A tyrosine juts from a helix of IbaG, a BolA family iron metabolism protein, with an arginine to one side, a hydrophobic patch to the other and a strand edge alongside. This is the target site.

Target sequence: METNEIKDVLMQALALDEVHVTGDGSHFQAIVVGELFAGMSRVKKQQTVYAPLMEYIADNRIHALSIKAYTPEEWQRDRKLNGF

Starting minibinder: GLVFEKGNIRVEFEEIEENKFRVTSILDGEEKTFDLTFDPSLFKESEEPQFQAIIYNFNGGRFLMIDMKVVLKDGRIEILSAEFFELSSSSNQ

The predicted pose of the binder on its target:
Amino acid sequence: METNEIKDVLMQALALDEVHVTGDGSHFQAIVVGELFAGMSRVKKQQTVYAPLMEYIADNRIHALSIKAYTPEEWQRDRKLNGF
Amino acid sequence: GLVFEKGNIRVEFEEIEENKFRVTSILDGEEKTFDLTFDPSLFKESEEPQFQAIIYNFNGGRFLMIDMKVVLKDGRIEILSAEFFELSSSSNQ
């Protein structure tokens, strides 16, 4: 599966401001940014992100997925530190 | 290597290269191994713990989520602890 395909699925399924996906075609890392994460626990944020991708995890188009989820406010701080 | 256990799930991390870990998960006598690479540019250099989850298909329809507590020091990821969750693929969560 391509990184842009994962990005498109997430953007279609969730109200996100930004999605950044990297990976090697098997293992992927996703940074997702959206107001919907405000007030969510860490586990709830993770569940929210992997739910639209579960089909691809189930059929091994995604072997492993690492997730970092941010509100826009949280991301503005981390974006500057990481040079985004 | 680090070993973490909860209930019937055992997960072992072995650093095989800088910031690359071989992850072995054991559930009900079955074993799955894969490699996990951390990108240090996605973490802050800090004594403060940071979290990253990884979700994967353990075997046909059994999914595991590992919620890892890590620190980044001197460009190197150290895994402090991990929590494990078996996830359901059904509509009855």

The binder's fifth strand pairs with the target's backbone at Leu65 and Ile67, while its sixth and seventh strands meet the helices. All structures and outcomes here are computed predictions, not measurements. Each variant mutates the baseline, the best binder so far.

## Position 21

Does Phe21Tyr damage the interface? No, binding is predicted to hold. Neither ring keeps contact with the target from this third-strand position, so the added hydroxyl has no evident partner there. The baseline stays.

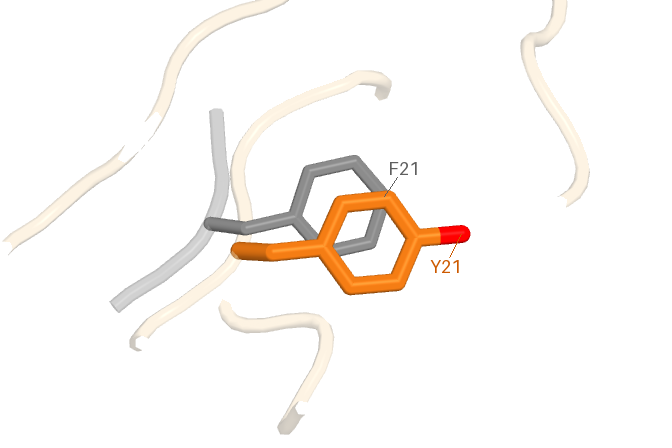
Phe21Tyr, old side chain gray and new orange, with no target residue (blue in other close-ups) near enough to draw. The close-ups each come from a single predicted structure, whose polar contacts are dashed; the text counts only contacts that most of the models share.

## Positions 39, 63 and 67

Should Asp39Asn, Phe63Lys and Asp67Ala together bind worse than the baseline? Yes, far worse by prediction, with no reliable placement on the target. Binder Phe63 normally covers target Met54, Ile57 and Ala58, a greasy patch ill suited to lysine's charge. Alanine gives up binder Asp67's salt bridge to target Arg42, while loop position 39 has no lasting contact to lose. Either sixth-strand mutation could explain the drop.

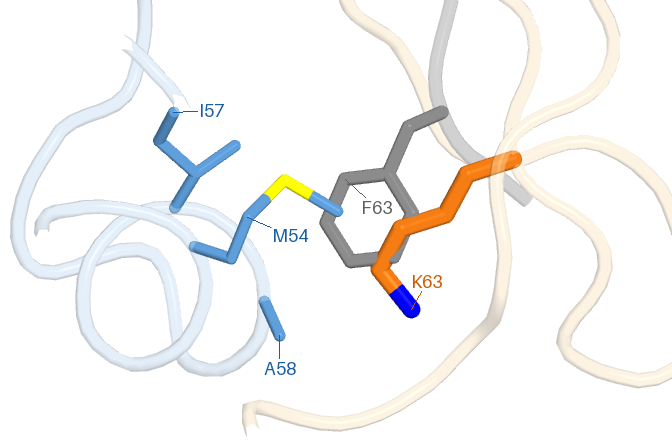
Phe63Lys beside target Met54, Ile57 and Ala58.

## Positions 51, 53 and 67

Do Phe51Tyr, Ala53Glu and Asp67Gly hurt? Yes, modelled binding weakens. Binder Tyr51 still lies against target Arg42, and binder Glu53 reaches target Arg42 and Gln46. But position 53 loses its backbone hydrogen bond to target Ile67, and glycine keeps none of the aspartate's contacts. Relocating the acid apparently does not compensate.

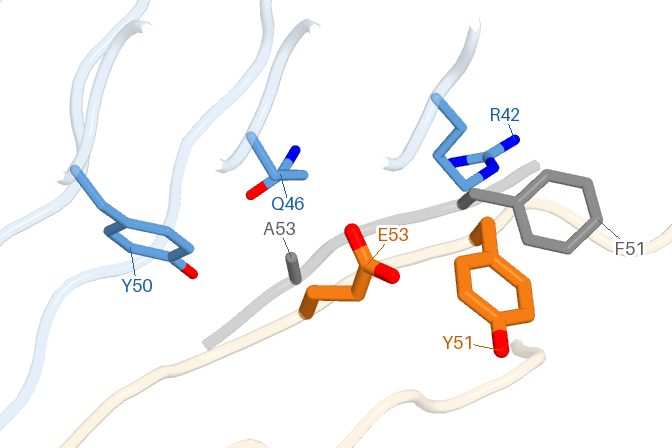
Ala53Glu and Phe51Tyr with target Arg42, Gln46 and Tyr50.

## Positions 37, 43 and 55

What comes of Thr37Ile, Phe43Asp and Ile55Gln? A large predicted reduction, leaving the bound arrangement uncertain. In the baseline, binder Thr37 and Phe43 only graze the target, whereas Ile55 nestles against target Tyr50 and Ile67. Burying a polar amide there is a plausible cost, though it is not tested alone.

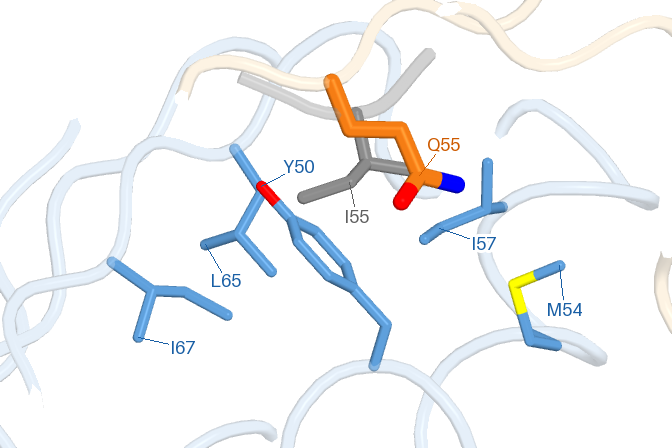
Ile55Gln among target Tyr50, Met54, Ile57, Leu65 and Ile67.

## Positions 34, 65 and 67

Are Phe34Tyr, Met65Leu and Asp67Thr a gain, a loss or neutral? A large computed loss, with no dependable complex. The original binder residues all touch the target: Phe34 at target His27, Met65 at target Gln46 and Tyr50, and Asp67 at target Arg42 and Gln46. Threonine cannot form the salt bridge, but any of the three may contribute.

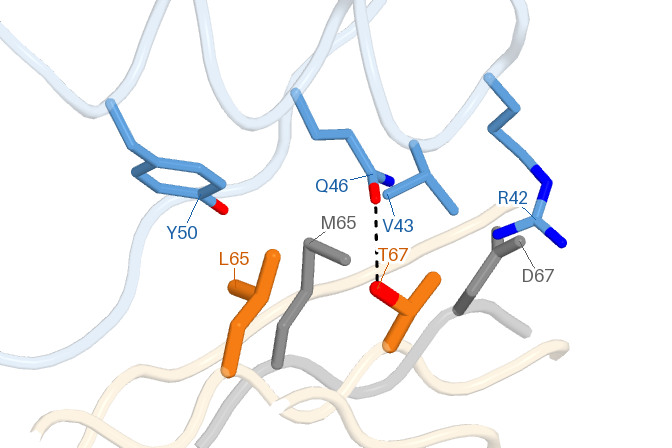
Asp67Thr and Met65Leu with target Arg42, Val43, Gln46 and Tyr50.

## Positions 37, 51 and 57

Would Thr37Ser, Phe51Glu and Asn57Leu damage the interface? Yes, binding is expected to suffer. Binder Glu51 gains a salt bridge to target Arg42, and serine brushes target Gln29 as threonine does. Leucine, however, cannot make asparagine's hydrogen bond to the backbone of target Ala58, and binder Ala53 loses its strand pairing. Those losses seem to outweigh the new charge pair.

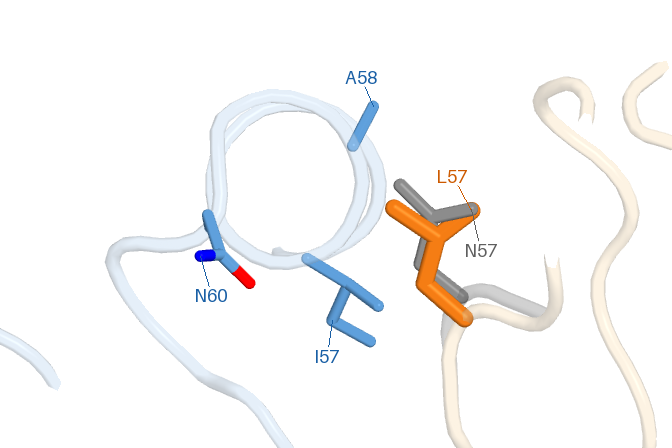
Asn57Leu near target Ile57, Ala58 and Asn60.

## Position 74

Should Asp74Lys bind worse than the baseline? No, the prediction is about the same. This loop position has no sustained target contact with either charge. Binder Asp67's hydrogen bond to target Gln46 drops out without evident cost, and the mutation is set aside.

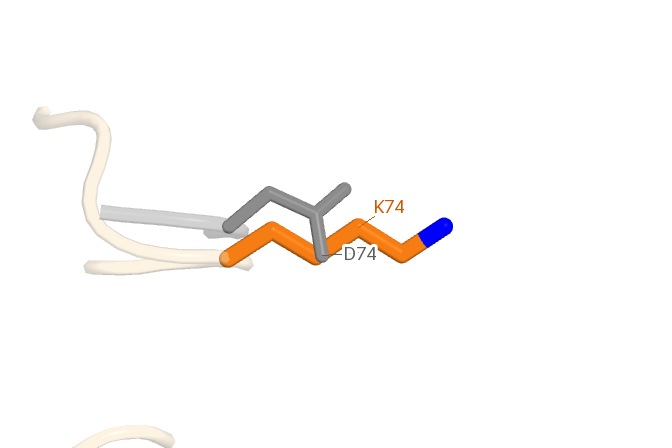
Asp74Lys, with no target residue close enough to show.

## Positions 34, 53 and 87

Do Phe34Tyr, Ala53Arg and Leu87Val hurt? Yes, predicted binding falls sharply, and no trustworthy structure emerges. Binder Ala53 sits in the paired strand against target Gln46, where arginine might crowd the helix and repel target Arg42. The other mutations alter side chains touching target His27 and Tyr50, so the blame remains uncertain.

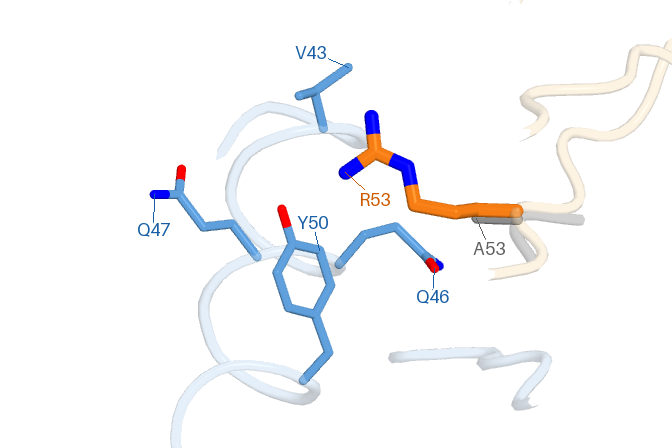
Ala53Arg with target Val43, Gln46, Gln47 and Tyr50.

## Positions 57, 63 and 67

What follows from Asn57Ala, Phe63Lys and Asp67Ala? A steep reduction in modelled binding, with the binder's position unresolved. The variant removes the amide that bonds to target Ala58, the ring on the hydrophobic patch and the acid facing target Arg42. It probably loosens both ends of the interface.

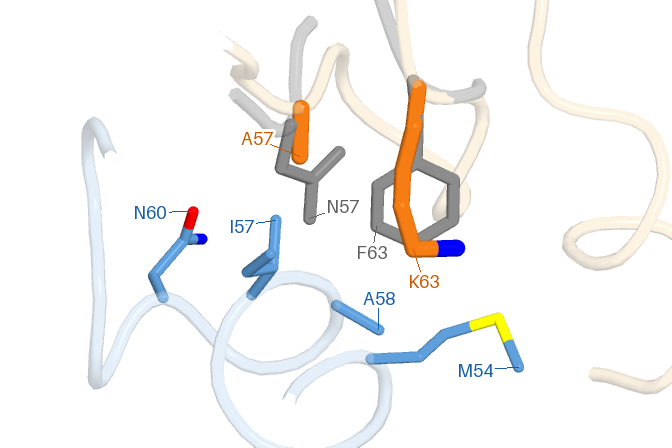
Phe63Lys and Asn57Ala beside target Met54, Ile57, Ala58 and Asn60.

## Positions 51, 55 and 88

Gain, loss or neutral for Phe51Leu, Ile55Met and Ser88Ala? A predicted loss. Leucine still meets target Arg42, methionine keeps the strand pairing, and loop position 88 stays clear of the target. Binder Met55 trades target Ile67 for target Met54, while binder Leu87 leaves target Tyr50. Despite new contacts elsewhere, the fit may be poorer without the ring at 51 or the branched side chain at 55.

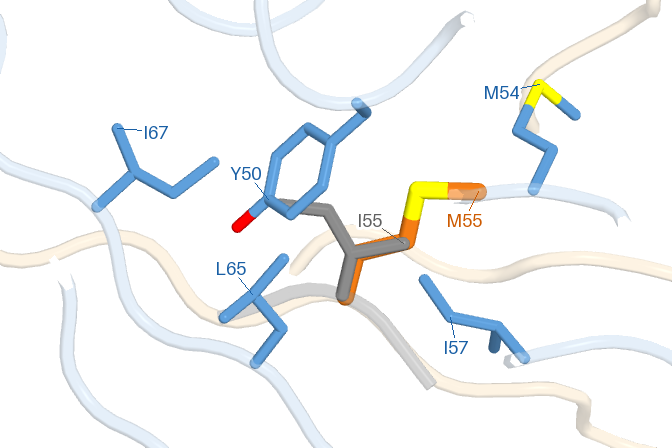
Ile55Met among target Tyr50, Met54, Ile57, Leu65 and Ile67.

## Position 67

Does Asp67Tyr alone damage the interface? Yes, severely in the prediction, which yields no convincing complex. Aspartate offers a compact negative charge to target Arg42 and a hydrogen bond to target Gln46. Tyrosine is neutral and bulky. Since every variant with a small neutral replacement also fares worse, lost charge is a reasonable common explanation, perhaps compounded here by crowding.

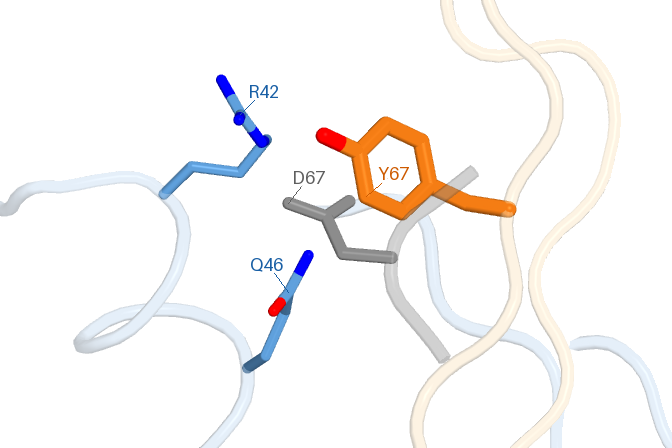
Asp67Tyr laid onto the baseline's pose, beside target Arg42 and Gln46.

## Positions 51, 74 and 87

Should Phe51Tyr, Asp74Lys and Leu87Val bind worse than the baseline? No, they are predicted to bind better, and this variant replaces the starting design as baseline. Tyrosine keeps a ring against target Arg42, and the smaller valine still touches target Tyr50. Lysine, neutral when tried alone, remains away from the interface. These unchanged contacts do not explain the gain.

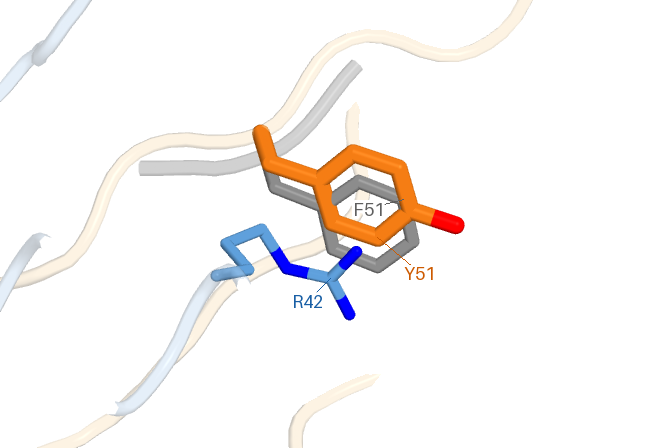
Phe51Tyr against target Arg42.

## Position 37

Does Thr37Ile hurt? No, computed binding is essentially unchanged. Threonine on the fourth strand only skims target Gln29, and isoleucine finds no lasting partner, so little seems at stake. The baseline keeps threonine.

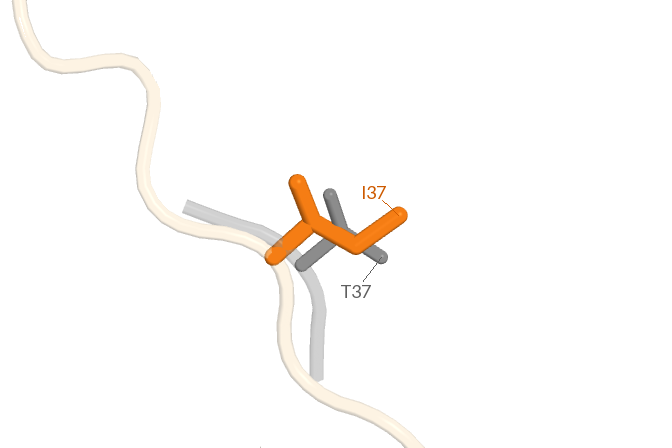
Thr37Ile, with no target residue within drawing distance.

## Position 54

What is the outcome of Ile54Thr? A predicted improvement, carried into the baseline. On the paired strand, isoleucine rests against target Ala64, whereas threonine hydrogen bonds to target Ser66, which loses its bond to binder Gln52. A small hydroxyl side chain seems to suit this polar neighbour, while retaining the branching that favors a strand.

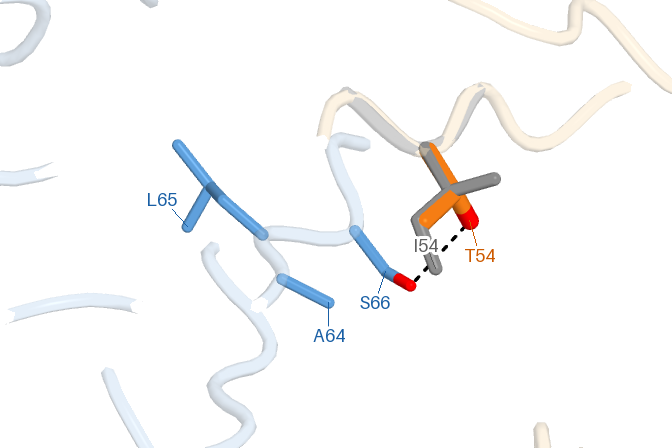
Ile54Thr opposite target Ala64, Leu65 and Ser66.

## Position 37 again

On this new baseline, is Thr37Ile a gain, a loss or neutral? Neutral, by prediction. Position 37 acquires a backbone hydrogen bond to target Gln29 as binder Asp35 loses one to target His27. The two may cancel, and the baseline stands.

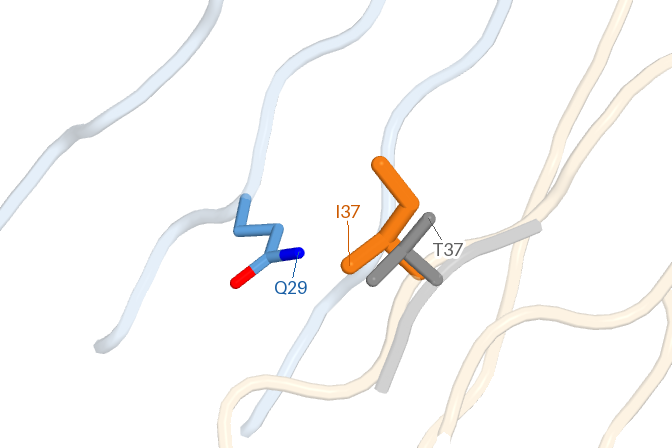
Thr37Ile next to target Gln29.

## Positions 37, 84 and 85

Would Thr37Ile, Phe84Leu and Phe85Tyr damage the interface? No, binding is expected to benefit, and all three are kept. Binder Tyr85 preserves the seventh strand's contact with target Val43, binder Leu84 has no regular partner, and binder Ile37 grazes target Gln29. Elsewhere, binder Lys44 gains a backbone hydrogen bond to target Asn82. Thr37Ile alone is neutral, which points to the other mutations or the combination, without singling one out.

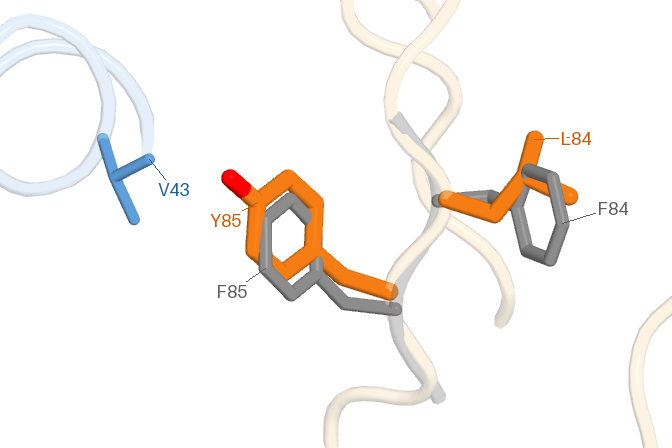
Phe85Tyr and Phe84Leu with target Val43.

## What does IbaG want from a binder?

That last variant is the best overall, with far better predicted binding than the start. It carries Thr37Ile, Phe51Tyr, Ile54Thr, Asp74Lys, Phe84Leu, Phe85Tyr and Leu87Val.

Final sequence: GLVFEKGNIRVEFEEIEENKFRVTSILDGEEKTFDLIFDPSLFKESEEPQYQATIYNFNGGRFLMIDMKVVLKKGRIEILSAELYEVSSSSNQ

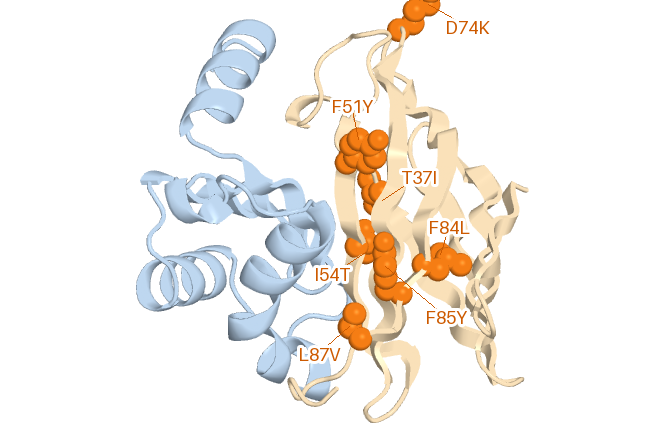
The final complex, target pale blue and binder pale orange, with side chains that differ from the start as orange spheres.

The predictions favor a binder strand paired with target Leu65 and Ile67, carrying a small alanine at 53, a threonine at 54 for target Ser66, and a branched hydrophobic residue at 55 against target Tyr50. At one end, they favor aspartate at 67 and an aromatic ring at 51 around target Arg42. At the other, they favor phenylalanine at 63 on the hydrophobic patch and asparagine at 57 bonding to target Ala58. Binder Met65, Tyr85 and Val87 complete the packing along the helix, while binder Lys44 forms a salt bridge with target Asp78.

The clearest thing to avoid is replacing binder Asp67. On the less direct evidence of combined mutations, the predictions also disfavor charge at 63, large charged residues at 53, glutamine or methionine at 55, and loss of the amide at 57.